Student: The target is the HicB-like antitoxin of toxin-antitoxin system domain-containing protein from the Parcubacteria group.

Target sequence: MHKNNNQYFTVFFAKNELNGYTATVPSLPGLVTEGRTLEEATKMVRDAIKCYIGGLKKAKEKIFQETEVGSFRIAVSV

Starting binder: MKKYSAKKILKVLEALLDMAEKGELPPSMTSFLRNAPRLVKKEDPEEYKKNKKKRKERMKKLPGYKKYFN

Modelled complex:
């Protein structure tokens, strides 16, 4: 078995006006893609991330990694 | 900070235009190609205007241009 040295990216999915999903990636500004289902949007964003990183490498830009990313669940009385 | 993001977005766009001119742009990046200039124009009009004419001419010459801007 080879070692897995994956780089991880946080992805946000939002239901869009076509009842599909739009995927965005906070660490990759402007990256947006869509899928008709969550599964398709996940596949599309994975491919989009690879392409975006390739574009950054071609432009000789450093790939910024998520080093301090946190999330909190905040309870609000409504 | 949005000025920094705009420069990076446009640099990625330029690299992807190189791919698109060769017919190698994956479908997953079609929305980026369409949306990135709009985002930069809205968030950083000054950066958007740099090389705007050259970018638009490159995009108009892309094989299958309409699939990106329909």
């Amino acid at each position: 078995m080879h070692k897995n040295n994956n780089q991880y990216f946080t992805v946000f999915f939002a239901k869009n006006e076509l009842n599909g999903y739009t995927a965005t990636v906070p660490s990759l500004p402007g990256l947006v893609t869509e899928g008709r289902t969550l599964e398709e949007a996940t596949k599309m964003v994975r491919d989009a991330i690879k392409c975006y990183i390739g574009g950054l490498k071609k432009a000789k830009e450093k790939i910024f990694q998520e080093t301090e990313v946190g999330s909190f669940r905040i309870a609000v009385s409504v | 900070m949005k000025k920094y993001s705009a420069k990076k977005i446009l640099k990625v766009l330029e690299a992807l235009l190189d791919m698109a001119e060769k017919g190698e742009l994956p479908p997953s990046m079609t929305s980026f190609l369409r949306n990135a200039p709009r985002l930069v124009k809205k968030e950083d009009p000054e950066e958007y205007k740099k090389n705007k004419k050259k970018r638009k001419e490159r995009m108009k010459k892309l094989p299958g241009y309409k699939k990106y801007f329909n």

Tutor: All the structures and binding effects we discuss are computed predictions, not measurements.

Student: What does the swap S28R do to the binder?

Tutor: Computed binding goes down sharply. Ser28, in the binder's second helix, nestles against target Met44, Asp47 and Ala48, and hydrogen-bonds to Asp47 and, through its backbone, to target Thr33. With arginine, no reliable binding arrangement emerges, probably because the long side chain cannot fit.

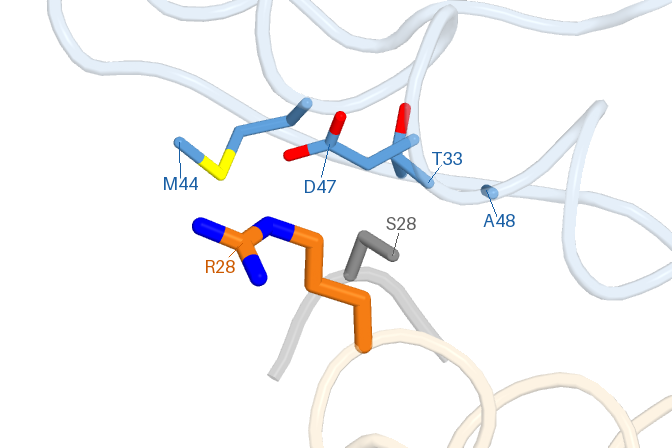
S28R beside target Thr33, Met44, Asp47 and Ala48, with the old side chain gray, the new one orange and target residues blue. Only one of the repeated predictions is pictured each time, with dashes for its possible hydrogen bonds; the description keeps to bonds found in a majority of the models.

Student: And N35S, further along that helix?

Tutor: The calculation favors it. Asparagine rests against target Val32, whereas serine hydrogen-bonds to the backbone of target Gly30, in a loop its short hydroxyl side chain may suit. This becomes the working design.

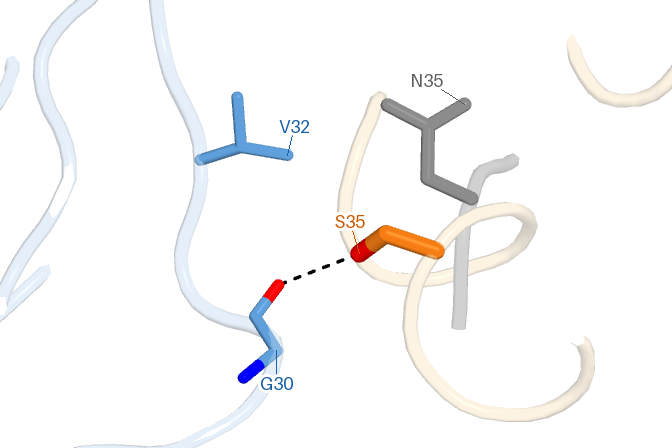
N35S with target Gly30 and Val32.

Student: What about P26L?

Tutor: It is predicted to destabilize the complex greatly. Binder Pro26, in the loop before the second helix, touches target Cys51, but with leucine the binder cannot be placed with confidence. Proline's compact, rigid ring may hold this turn in shape.

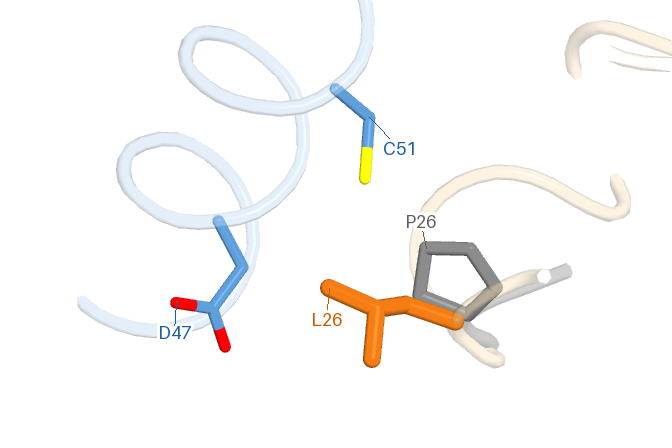
P26L with target Asp47 and Cys51.

Student: How does V12M fare?

Tutor: Computed binding falls steeply. Val12, in the binder's first helix, lies against target Tyr52 and Leu56, and methionine leaves the docking uncertain. Both side chains are hydrophobic, so valine's short, branched shape seems to matter.

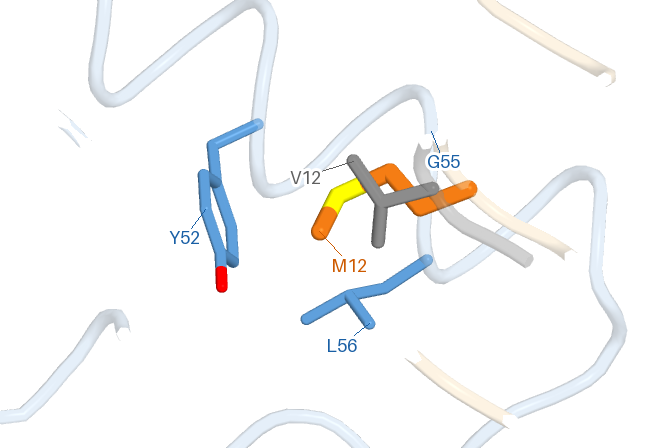
V12M with target Tyr52, Gly55 and Leu56.

Student: What happens with I9V/V12N/A15E/P27S?

Tutor: This design is strongly disfavored by the calculation and has no dependable placement. In the working design, Ile9 meets target Pro29, Ala15 meets target Gly55 and Lys58, and Pro27 grazes target Met44. Putting polar asparagine in Val12's hydrophobic spot is a plausible cause, but the swaps cannot be separated.

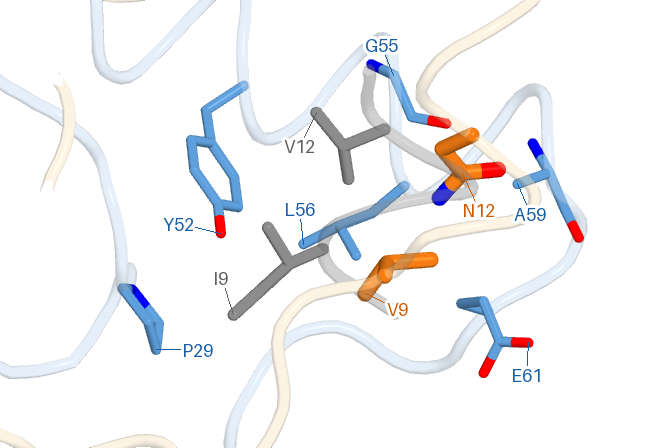
I9V and V12N laid onto the earlier design's pose, near target Pro29, Tyr52 and Leu56.

Student: Back at position 35, what does S35M do?

Tutor: Computed binding is about unchanged, so serine stays. Methionine trades the hydrogen bond to target Gly30 for packing against target Val32. Binder Ser5 replaces Leu39 against target Pro29, and binder Met29 exchanges target Tyr52 for Leu31. Packing can apparently make up for that hydrogen bond.

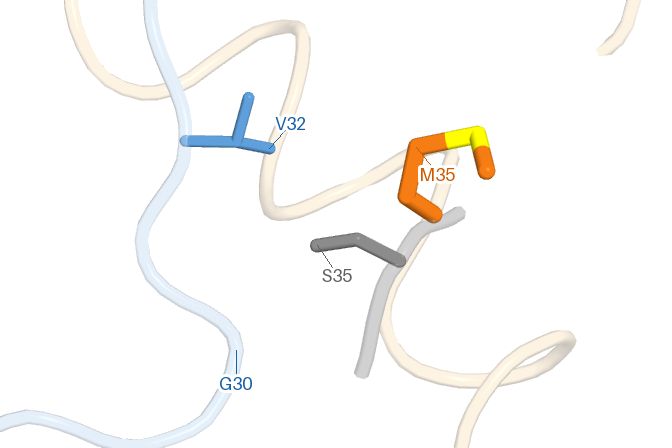
S35M with target Gly30 and Val32.

Student: And S28I?

Tutor: The calculation disfavors it heavily. The working design's Ser28 hydrogen-bonds to target Asp47 and also to the backbone of target Ala48. Isoleucine, like arginine, yields no convincing complex, suggesting that this site needs small size, a hydroxyl or both.

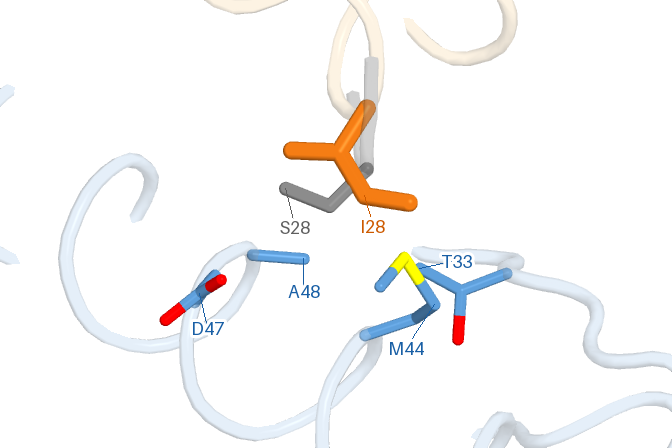
S28I with target Thr33, Met44, Asp47 and Ala48.

Student: What comes of F32Q?

Tutor: A large drop in computed binding. Phe32, on the binder's second helix, sets its ring against target Gly30 and Tyr52. With glutamine the binder's position is unresolved, perhaps because a flexible amide cannot replace that broad, nonpolar face.

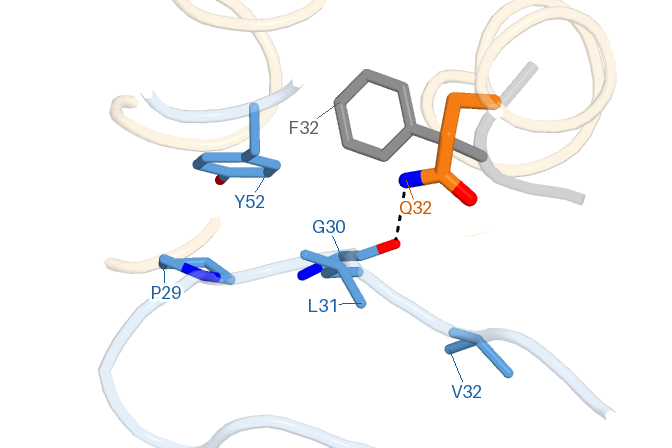
F32Q with target Pro29, Gly30, Leu31, Val32 and Tyr52.

Student: How about K8R/D18Y/S31K/L39K?

Tutor: Together they are predicted to destabilize the complex severely, leaving no trustworthy new contacts. Beforehand, binder Lys8 touches target Glu61 and Phe64, Asp18 forms a salt bridge with target Lys58, Ser31 meets target Val32, and Leu39 meets target Pro29. Removing the bridge or putting charges beside nonpolar residues could each contribute.

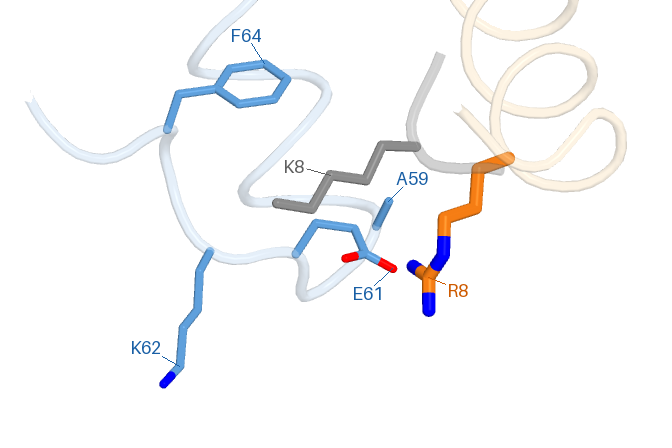
K8R laid onto the earlier design's pose, near target Ala59, Glu61, Lys62 and Phe64.

Student: And K8A/I9M/M29Q/F32H?

Tutor: Computed binding goes far down, although the binder still docks. Its Ala8 keeps target Glu61 but loses Phe64, and its Met9 stays on target Pro29. Binder Gln29 retains target Ala48 and Cys51 but leaves Tyr52, while binder His32 keeps phenylalanine's partners and adds target Leu31.

Elsewhere, binder Lys2 and Tyr4 gain contacts, while Lys11, Ala15 and Ser28 lose some. Greater polarity at positions 29 and 32 may suit this largely nonpolar patch poorly, though the swaps act together.

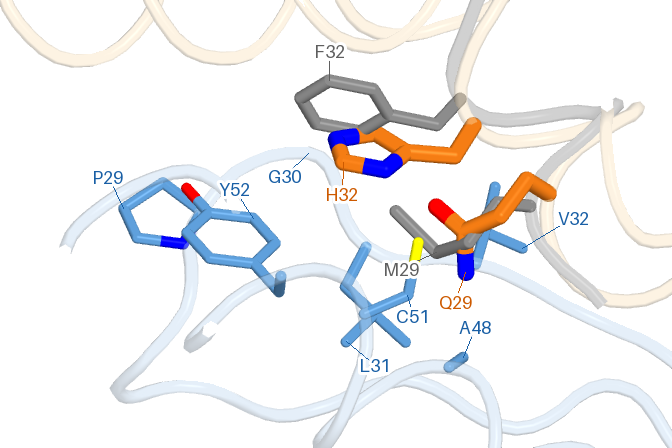
F32H and M29Q with target Gly30, Leu31, Ala48, Cys51 and Tyr52.

Student: What does I9M do alone?

Tutor: It is disfavored by the calculation, though less than that combination. Either side chain reaches from the first helix to target Pro29, but with methionine, binder Leu39 loses its own contact with that proline. Isoleucine's branched shape may fit this corner more neatly.

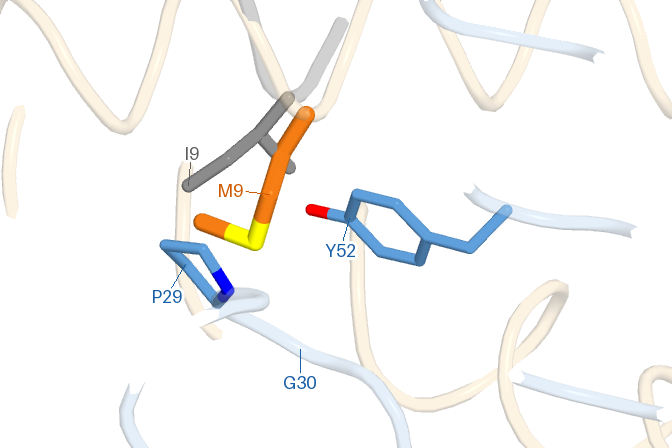
I9M with target Pro29, Gly30 and Tyr52.

Student: What about S28K/M29A/L39D/K67I?

Tutor: Computed binding plunges, and no clear bound arrangement remains. Lysine presumably crowds Ser28's site, alanine removes most of the side chain touching target Ala48, Cys51 and Tyr52, and aspartate would bring charge beside target Pro29. Binder Lys67, in the fifth helix, has no steady target contact to lose. Individual contributions are unknown.

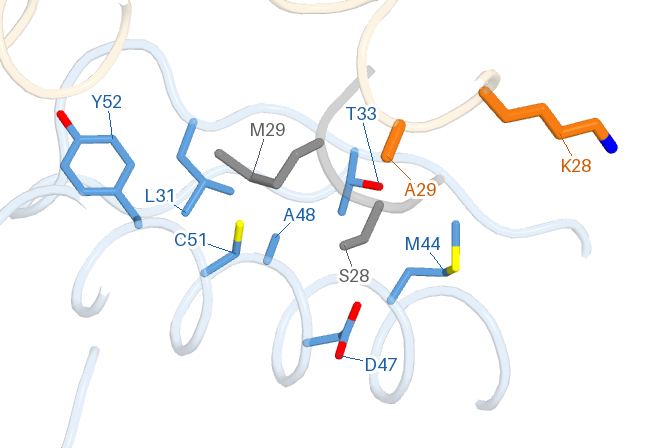
S28K and M29A laid onto the earlier design's pose, near target Asp47, Ala48, Cys51 and Tyr52.

Student: How does P26H turn out?

Tutor: It is predicted to be strongly destabilizing. Histidine contacts target Asp47 instead of Cys51, and binder Ser28 loses its hydrogen bond to that aspartate. Binder Met19 and Ser31 also leave target Cys51 and Val32, respectively. As with leucine, replacing proline may disturb how the neighboring helices sit.

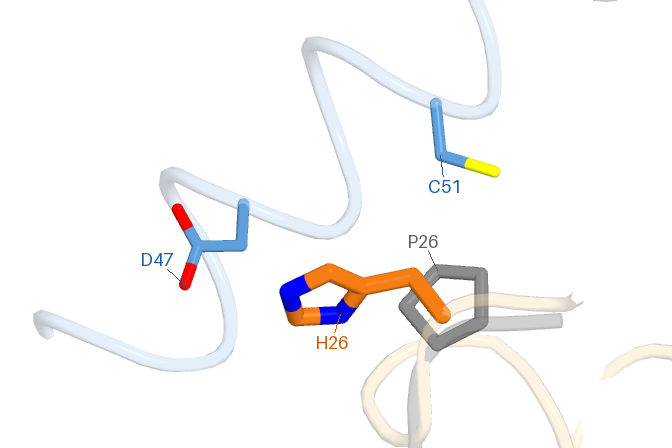
P26H with target Asp47 and Cys51.

Student: And A15S/D18K/S31Y/L39D?

Tutor: The calculation strongly disfavors the set and cannot settle where the binder sits. Lysine at position 18 could repel target Lys58, formerly a salt-bridge partner. The other swaps would add polarity near target Gly55, bulk near Val32 and charge near Pro29, so the cause stays open.

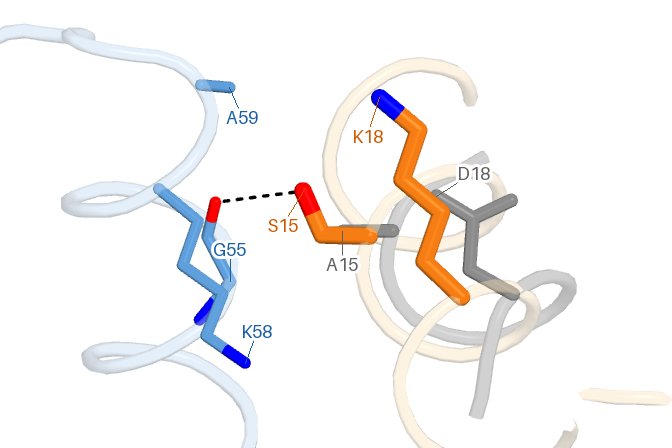
A15S and D18K with target Gly55, Lys58 and Ala59.

Student: What happens with K2R/A15V/L16F/L39V?

Tutor: Computed binding goes up, and all four swaps join N35S in the working design. In the first helix, Leu16 only brushes target Cys51, whereas Phe16 lies across target Cys51, Tyr52 and Gly55. Binder Val15 keeps target Lys58 and exchanges Gly55 for Ala59. Binder Val39 just grazes target Pro29 and Gly30, and loop position 2 has no lasting contact before or after.

Binder Tyr4 also gains target Pro29 and Phe64, while binder Lys11, Met19 and Met29 lose some packing. Glycine has no side chain, so the new ring may fill a hollow over target Gly55, but no design isolates that effect.

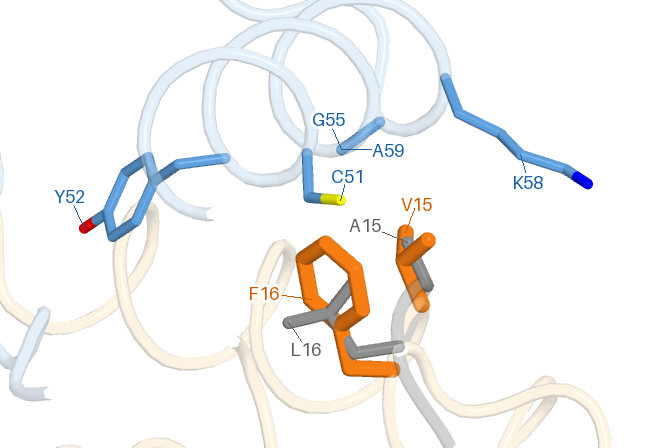
A15V and L16F with target Cys51, Tyr52, Gly55, Lys58 and Ala59.

Student: What does K8Q do?

Tutor: It is predicted to stabilize the complex and is kept. Lysine's salt bridge from the first helix to target Glu61 becomes a glutamine hydrogen bond, with packing retained. Binder Lys11 stops packing against Glu61 but forms a salt bridge with it, so a neutral partner may suffice at position 8. Binder Tyr4 also gains a hydrogen bond to the backbone of target Lys62.

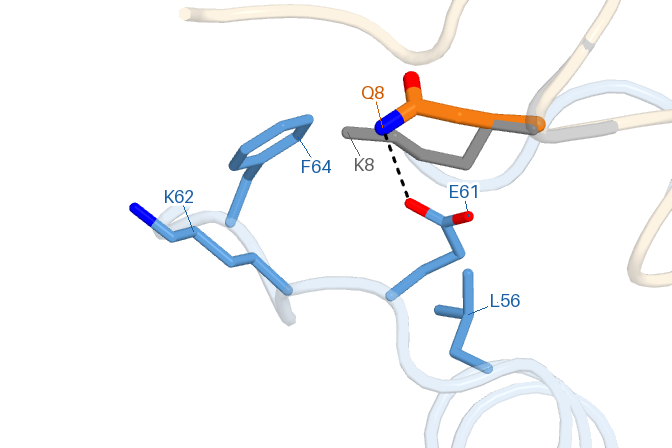
K8Q with target Leu56, Glu61, Lys62 and Phe64.

Student: Which design is best overall?

Tutor: The one carrying K2R/K8Q/A15V/L16F/N35S/L39V. Its computed binding is far above the starting binder's, and its interface is confidently predicted.

Final binder: MRKYSAKQILKVLEVFLDMAEKGELPPSMTSFLRSAPRVVKKEDPEEYKKNKKKRKERMKKLPGYKKYFN

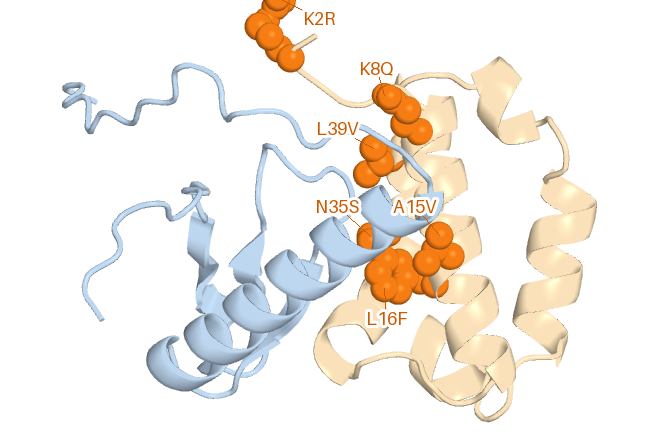
The whole final complex, with the target pale blue, the binder pale orange and side chains that differ from the start as orange spheres.

Student: So what does this target want from a binder?

Tutor: The predictions favor closely fitted nonpolar side chains along the target helix from Ala48 to Ala59: compact valines at binder positions 12 and 15, methionine at 29, and phenylalanines at 16 and 32. The evidence for 15, 16 and 29 comes only from combined swaps. They also favor isoleucine at 9, proline at 26 and a small serine at 28, hydrogen-bonded to target Asp47.

At the target's loops, they favor glutamine at binder position 8 and serine or methionine at 35. In the final model, binder Tyr4 adds packing and hydrogen bonds to the target backbone, and binder Lys11 pairs with target Glu61.

The predictions argue against bulk at 28, replacing Pro26, methionine at 9 or 12, and a polar amide at 32. More tentatively, they argue against charge at 39 or removing the acid at 18.